# Varying a minibinder against a winged helix-turn-helix protein

The target is a winged helix-turn-helix protein: MSTLNNENLLKPKSQQERVIAVCSDGKYRTLDDIQREIKKRFNQFDTTPAISAKLRETGRLFKYGYVKDKYHKINEKTKKACYYYTLKRVSNERS

The starting minibinder is: NRYHRYFRNEEEFISYFAGDDEELKEALRRLIELYRRSGGRLSRREIERYLERYYDEPPEVADDFLRYMQ

In silico complex, binder last:
């Protein structure tokens, strides 16, 4: 199964599918935001390190039809970077 | 939302960082074994290099790993 369909995104069966379901709507989110959304939508608790690992698997994401995009902001009070993630559908405009 | 600073056993630690990802669990078990066989001499940078294959934020995970292994 190389490409997720709408049914899989509505009822994801794995941590990878839950991350894709949350992250593929065009919004950028922190790991904490992704975790909260997974709990809200699917009543599952995925830890932020585990979510990070799923987002790191860029080759696997590509096989599912997604490309990761991320950016960061520096928190001026703490001086720590905060990362925001999204998954974009692989576009095949010139087939 | 609650960040755990320590873990009661190895399986709790592995599950926290890997969820149900069996390949990642095995990678973490290997890192634990490497650390123990080195007598605790794996440096923080070596741990980060191992973890950067699997995580976008290796320093934070390395901090938690070292807290567990102490």
């Amino acid at each position: 199964m190389s490409t997720l369909n709408n049914e899989n995104l509505l009822k994801p069966k794995s941590q990878q599918e839950r991350v894709i379901a949350v992250c593929s709507d065009g919004k950028y989110r922190t790991l904490d935001d992704i975790q909260r959304e997974i709990k809200k939508r699917f009543n599952q608790f995925d830890t932020t390190p585990a979510i990070s690992a799923k987002l790191r698997e860029t080759g696997r994401l590509f096989k599912y039809g997604y490309v990761k995009d991320k950016y960061h902001k520096i928190n001026e009070k703490t001086k720590k970077a905060c990362y925001y993630y999204t998954l974009k559908r692989v576009s095949n405009e010139r087939s | 939302n609650r960040y755990h600073r320590y873990f009661r056993n190895e399986e709790e630690f592995i599950s926290y960082f890997a969820g149900d990802d069996e390949e990642l669990k095995e990678a973490l078990r290997r890192l634990i074994e490497l650390y123990r066989r080195s007598g605790g001499r794996l440096s923080r940078r070596e741990i980060e290099r191992y973890l950067e294959r699997y995580y976008d934020e290796p320093p934070e995970v390395a901090d938690d790993f070292l807290r567990y292994m102490q």

All structures and shifts in binding described here come from a computational model that judges predicted interfaces, not from measurements.

## L24D/Y54Q

The first variant, L24D/Y54Q, ranks lower than the starting design, which stays the parent. Binder Leu24, in helix 2, only grazes target Ala53, while binder Tyr54, in helix 3, brushes target Ser52, Ala53 and Arg56. The variant has no reliable pose. Losing hydrophobic surface at the interface's edge may hurt, but the two changes cannot be separated.

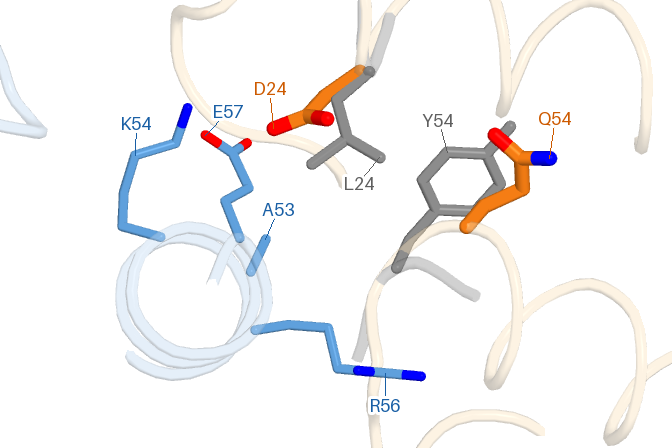
L24D/Y54Q laid onto the parent's pose, with old side chains gray, new ones orange, and target Ala53, Lys54, Arg56 and Glu57 blue. The close-ups each come from a single predicted structure, whose polar contacts are dashed; the text follows the consensus of the predictions, so the two can differ.

## Y54A

With Y54A alone, predicted binding is weaker. Alanine removes the ring that lightly touches the target helix around Arg56, and the binder's placement becomes uncertain. Such faint contacts explain little, so the tyrosine may also support the binder's own fold.

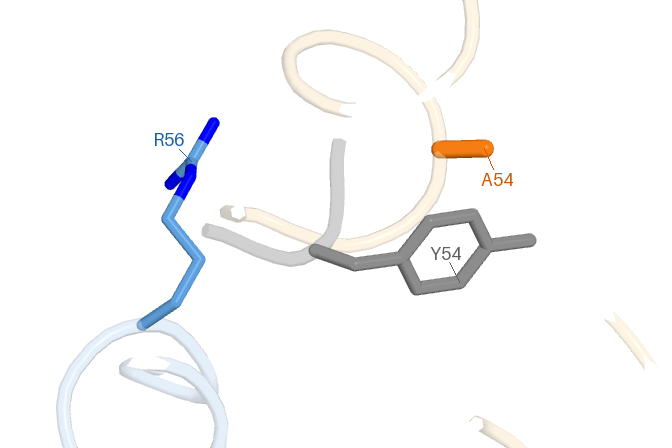
Y54A overlaid on the parent's pose beside target Arg56.

## D20A/Y55L

Computed binding goes down with D20A/Y55L. Both positions lie in binder loops: Asp20 just reaches target Gln15, whereas Tyr55 rests against target Pro49 and Ala53. Leucine may cover that nonpolar patch less well than a flat ring, though with paired changes and no dependable pose this remains a guess.

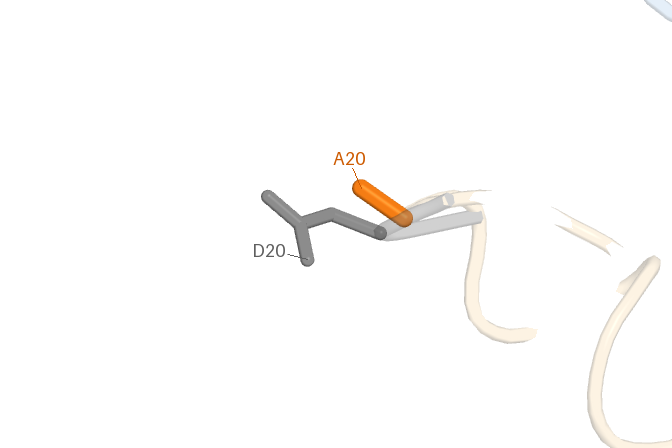
D20A laid onto the parent's pose, with no target residue near enough to draw.

## E52Q/E57Q

The variant E52Q/E57Q ranks worse. In the parent, the backbone of binder Glu52 in helix 3 hydrogen-bonds to target Arg56, and the binder's loop residue Glu57 hydrogen-bonds to target Tyr85. Glutamine could make either bond, yet no clear pose emerges. The lost negative charge may matter on a surface rich in lysine and arginine.

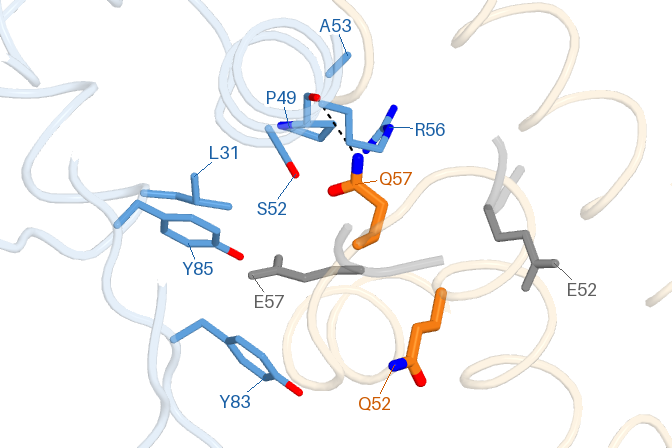
E52Q/E57Q among target residues including Leu31, Ser52, Arg56, Tyr83 and Tyr85.

## A18R/D20Y

Predicted binding is weaker for A18R/D20Y. Binder Ala18, in helix 1, skims target Gln15 and Ala50, and binder Asp20 also lies by that glutamine. The larger replacements could crowd this corner, and they make the binder less negative, but the variant is too uncertainly placed to confirm either explanation.

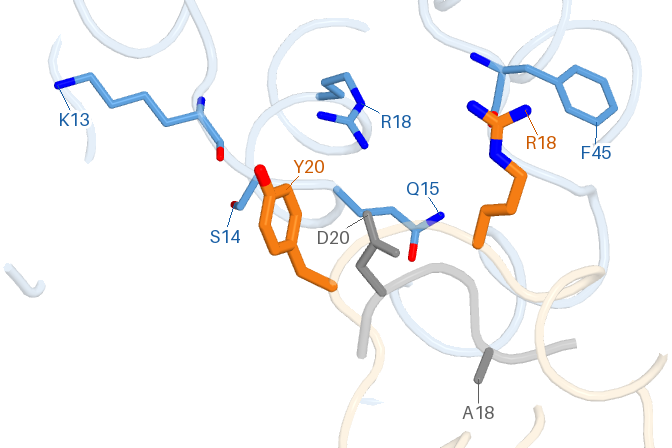
A18R/D20Y superimposed on the parent's pose near target Lys13, Ser14, Gln15, Arg18 and Phe45.

## D20Q/Y54Q

D20Q/Y54Q ranks below the parent. Glutamines replace the binder's acid near target Gln15 and its ring near target Arg56, leaving no trustworthy pose. Since removing the ring alone is already unfavorable, this result says little about binder position 20.

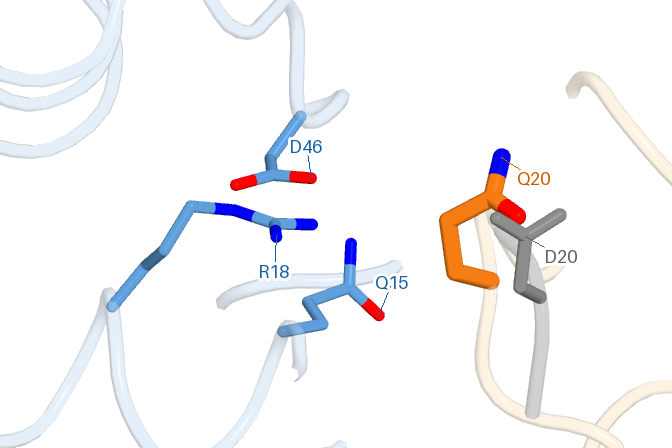
D20Q laid onto the parent's pose with target Gln15, Arg18 and Asp46.

## L24F

The single change L24F sends computed binding down. Binder Leu24 has only a marginal contact with target Ala53, and the phenylalanine variant cannot be placed reliably. Together with the earlier aspartate variant, this suggests that leucine's shape matters as well as its hydrophobicity, perhaps for packing within the binder.

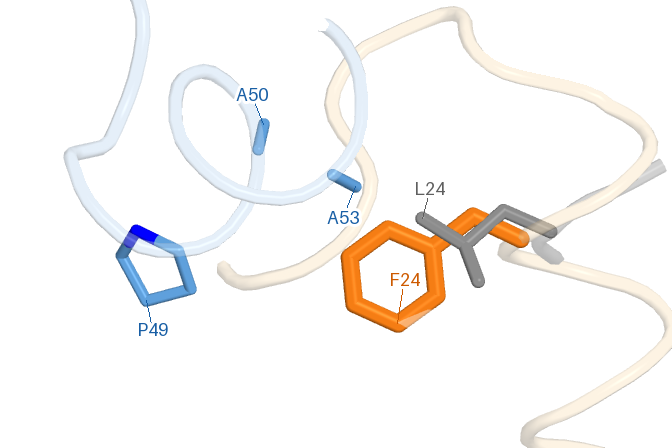
L24F with target Pro49, Ala50 and Ala53.

## D56P

D56P ranks lower. The binder's loop residue Asp56 forms salt bridges with target Arg56, Lys68 and Lys70, lies against target Tyr85, and hydrogen-bonds through its backbone to target Ser52. Proline removes the charge and constrains the backbone, either of which could explain why no convincing pose remains.

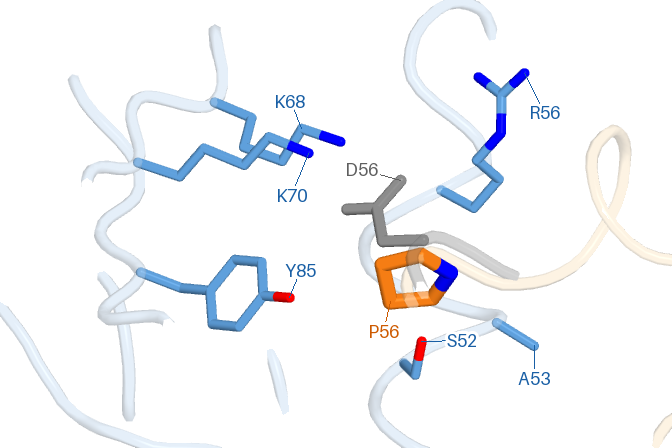
D56P overlaid on the parent's pose amid target Ser52, Ala53, Arg56, Lys68, Lys70 and Tyr85.

## A18V/Y54F

For A18V/Y54F, predicted binding is weaker. Valine adds a branched side chain near target Gln15 and Ala50, and phenylalanine drops a hydroxyl from the ring near target Arg56. The pose is uncertain, and the parent's light contacts do not explain the loss.

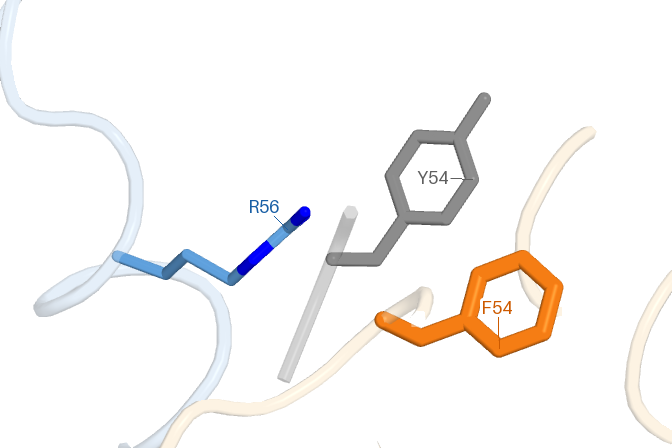
Y54F beside target Arg56.

## R53Y

R53Y ranks higher and becomes the new parent. Binder position 53, in helix 3, only brushes target Arg56 both before and after the change, so no new contact accounts for the gain. A plausible inference is that removing a positive charge beside the target's arginine eases repulsion.

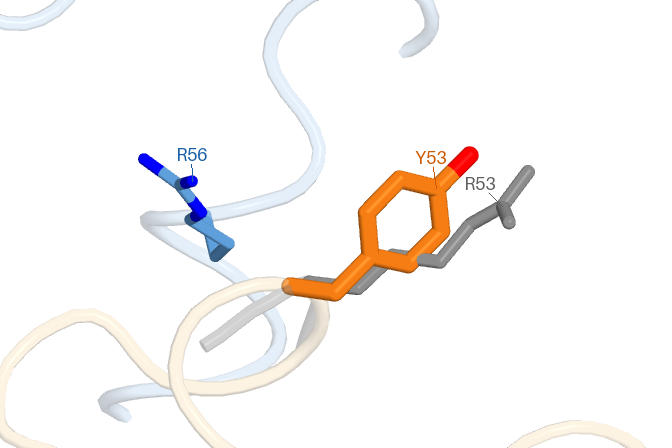
R53Y next to target Arg56.

## F17Y/Y68L

Against the new parent, F17Y/Y68L ranks far worse. Binder Phe17, in helix 1, sits against target Pro49, while binder Tyr68, in helix 4, makes no lasting target contact. No reliable pose results. The added hydroxyl might fit poorly, or the leucine might disturb the binder's fold.

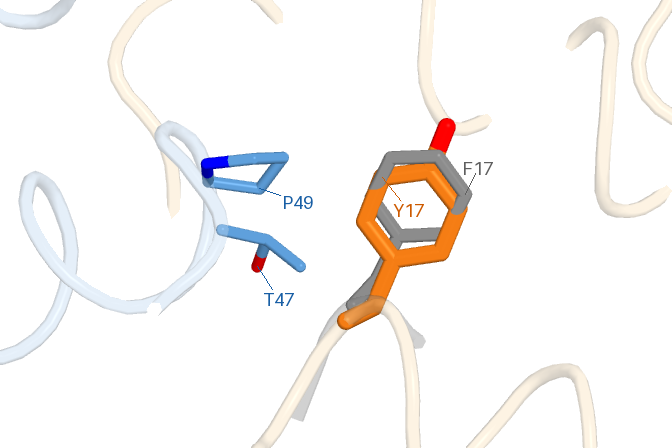
F17Y with target Thr47 and Pro49.

## F17Y/E60Q

Computed binding goes down sharply with F17Y/E60Q. Binder Glu60, in helix 4, has no consistent target partner in the parent, and the variant's placement is unresolved. Both large losses share tyrosine at binder position 17, casting suspicion on its fit against target Pro49, although F17Y is never tested alone.

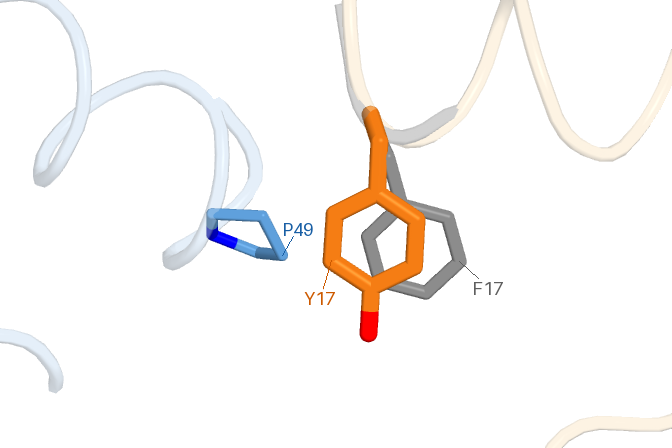
F17Y laid onto the parent's pose at target Pro49.

## E57A/E60D

Predicted binding is much weaker with E57A/E60D. In the parent, binder Glu57 leans on target Tyr83 and hydrogen-bonds to target Tyr85. Alanine lacks both the reach and the carboxylate for this, which may be why no firm pose is found. Shortening binder Glu60 could also contribute.

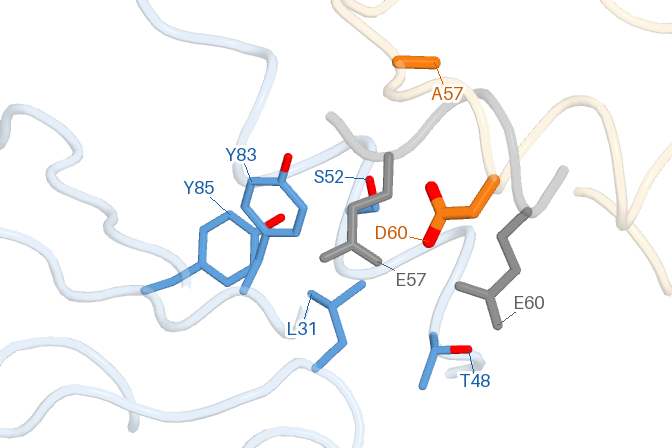
E57A/E60D superimposed on the parent's pose with target Leu31, Thr48, Ser52, Tyr83 and Tyr85.

## F17N/D21S

F17N/D21S ranks far higher, and both changes join R53Y in the parent. Binder Asn17 still nestles against target Pro49, so that contact needs no aromatic ring. In the following loop, binder Asp21 had a salt bridge to target Lys54 but also sat near the like charge of target Glu57. Its neutral replacement, Ser21, only grazes the lysine.

Binder Asp20 now takes over the bridge to target Lys54, and gains packing and a backbone hydrogen bond with target Gln15. The loop seems to shed a repulsion while keeping an attraction, but neither change can be credited separately.

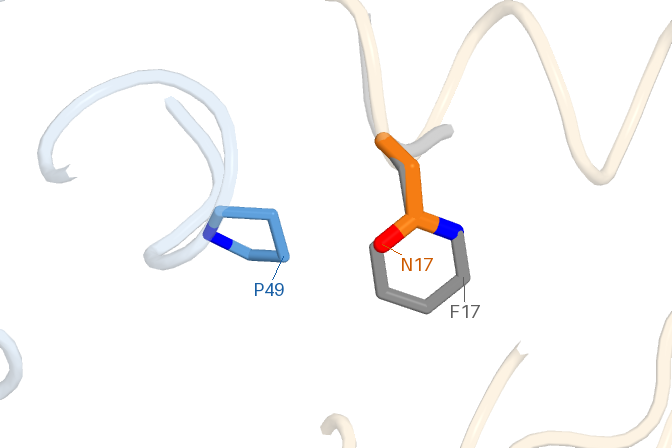
F17N against target Pro49.

## R2P/Y55F

With R2P/Y55F, computed binding goes down steeply. Binder Arg2, in the N-terminal loop, lightly touches target Thr48, and binder Tyr55 covers target Pro49 and Ala53. Phenylalanine keeps the ring, yet the variant has no settled pose. The missing hydroxyl or the new proline could be responsible; the contacts do not say which.

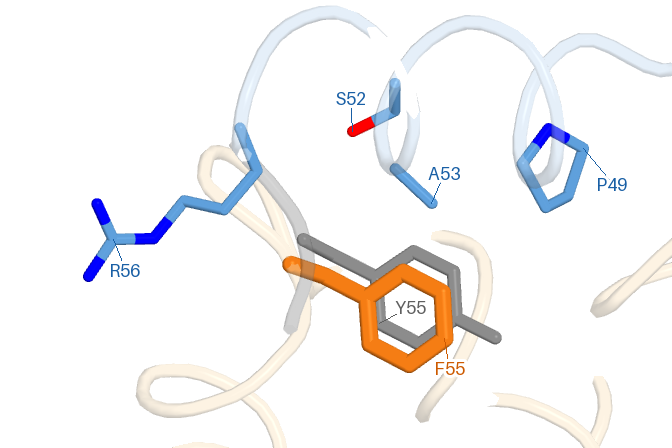
Y55F overlaid on the parent's pose with target Pro49, Ser52, Ala53 and Arg56.

## I47V/D56E

Predicted binding is stronger with I47V/D56E, and both changes are carried forward. Binder position 47, in helix 3, has no persistent target contact with either side chain. Binder Glu56 keeps the aspartate's salt bridges to target Lys68 and Lys70, its backbone hydrogen bond to target Ser52, and its packing against target Arg56 and Tyr85.

Longer by a methylene, it also presses against target Ser52, Leu55 and Lys68. This fuller fit probably outweighs the loss of a backbone hydrogen bond from binder Tyr53 to target Arg56, though the valine may play a part.

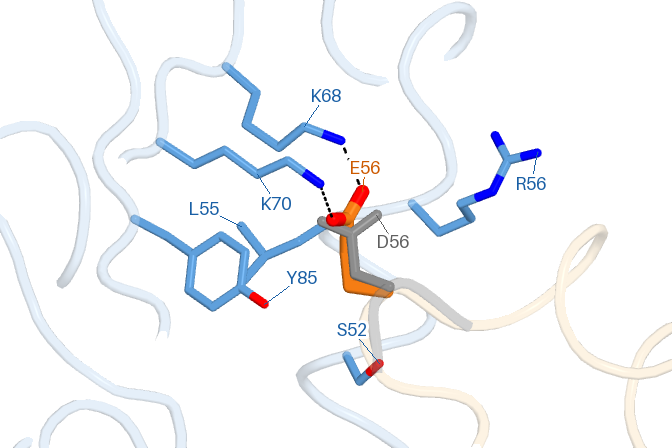
D56E surrounded by target Ser52, Leu55, Arg56, Lys68, Lys70 and Tyr85.

## R2Y/N17A

The variant R2Y/N17A ranks far lower. Binder position 2 has no stable target contact before or after. The binder adopts a different pose, in which its residue 17 leaves target Pro49 and merely skims target His72 and Tyr83. Alanine may be too small to hold the original contact, but an effect of the new tyrosine cannot be excluded.

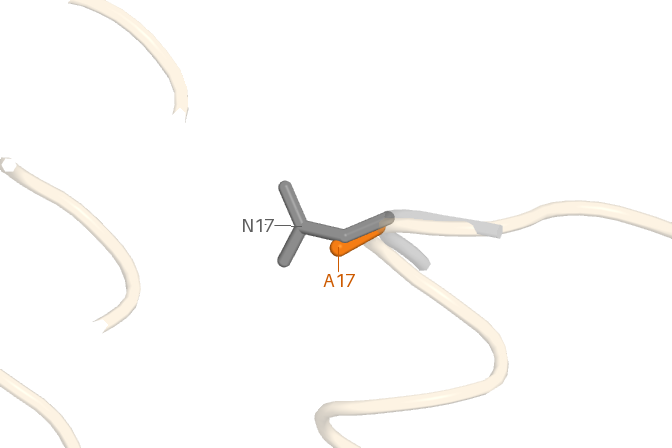
N17A with the parent laid onto the new pose and no target residue close enough to draw.

## Y16M/E56R

Y16M/E56R makes predicted binding much weaker. In the parent, binder Tyr16 in helix 1 lies against target Thr47 and Pro49, with a backbone hydrogen bond to the threonine. The variant docks differently, putting binder Met16 against target Lys70.

Binder Arg56 abandons the glutamate's site for a salt bridge with target Asp32, a backbone-to-backbone hydrogen bond with target Ala81 and packing against target Cys82. Repulsion from the target's lysines is a likely cause, possibly compounded by losing the tyrosine ring. New contacts alone do not make a better design.

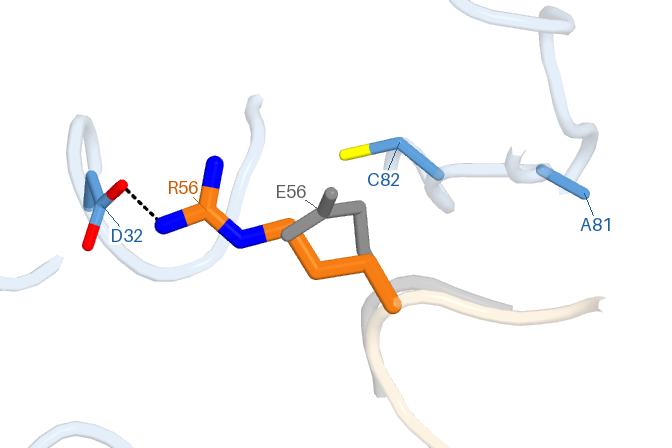
E56R with the parent laid onto the new pose, showing target Asp32, Ala81 and Cys82.

## The final design and what the target wants

The best design carries F17N/D21S/I47V/R53Y/D56E, ranks far higher than the start and has a confidently predicted interface.

Its sequence is: NRYHRYFRNEEEFISYNAGDSEELKEALRRLIELYRRSGGRLSRREVERYLEYYYEEPPEVADDFLRYMQ

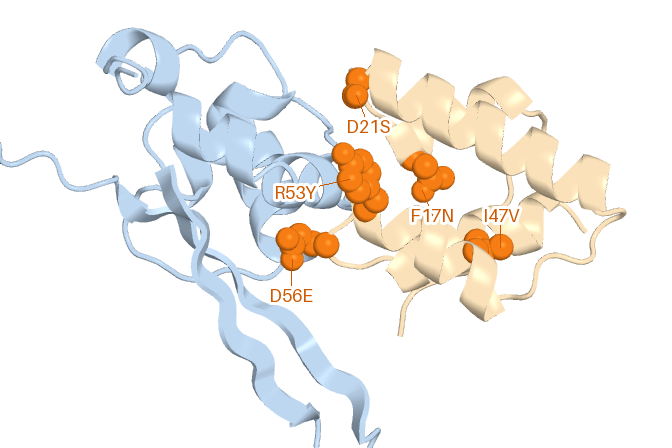
The final complex, with the target pale blue, the binder pale orange and side chains that differ from the start as orange spheres.

The predictions favor an acidic binder loop at positions 56 and 57. Glutamate at 56 appears best among the residues tried, reaching target Lys68 and Lys70 while filling the space beside target Leu55. Binder Glu57 lies against target Leu31, Tyr83 and Tyr85, and hydrogen-bonds to target Tyr85 and, through its backbone, target Ser52. Nearby, target Arg56 bonds to the backbone of binder Glu52, and tyrosine is preferred to arginine at binder position 53.

Target Pro49 is the center of the modelled packing, surrounded by binder Tyr16, Asn17, Tyr55, Glu60 and Val61, with that glutamate also hydrogen-bonding to target Thr48. The favored binder keeps tyrosines at 16 and 55 and a medium-sized polar side chain at 17. It also pairs an acid at 20, serving target Gln15 and Lys54, with a small neutral residue at 21.

The predictions disfavor proline at binder position 56, alanine at 54 and phenylalanine at 24. With less certainty, because the changes come in pairs, they also argue against a positive charge at 56, losing the acid at 20 or 57, tyrosine or alanine at 17, and replacing the tyrosines at 16 and 55.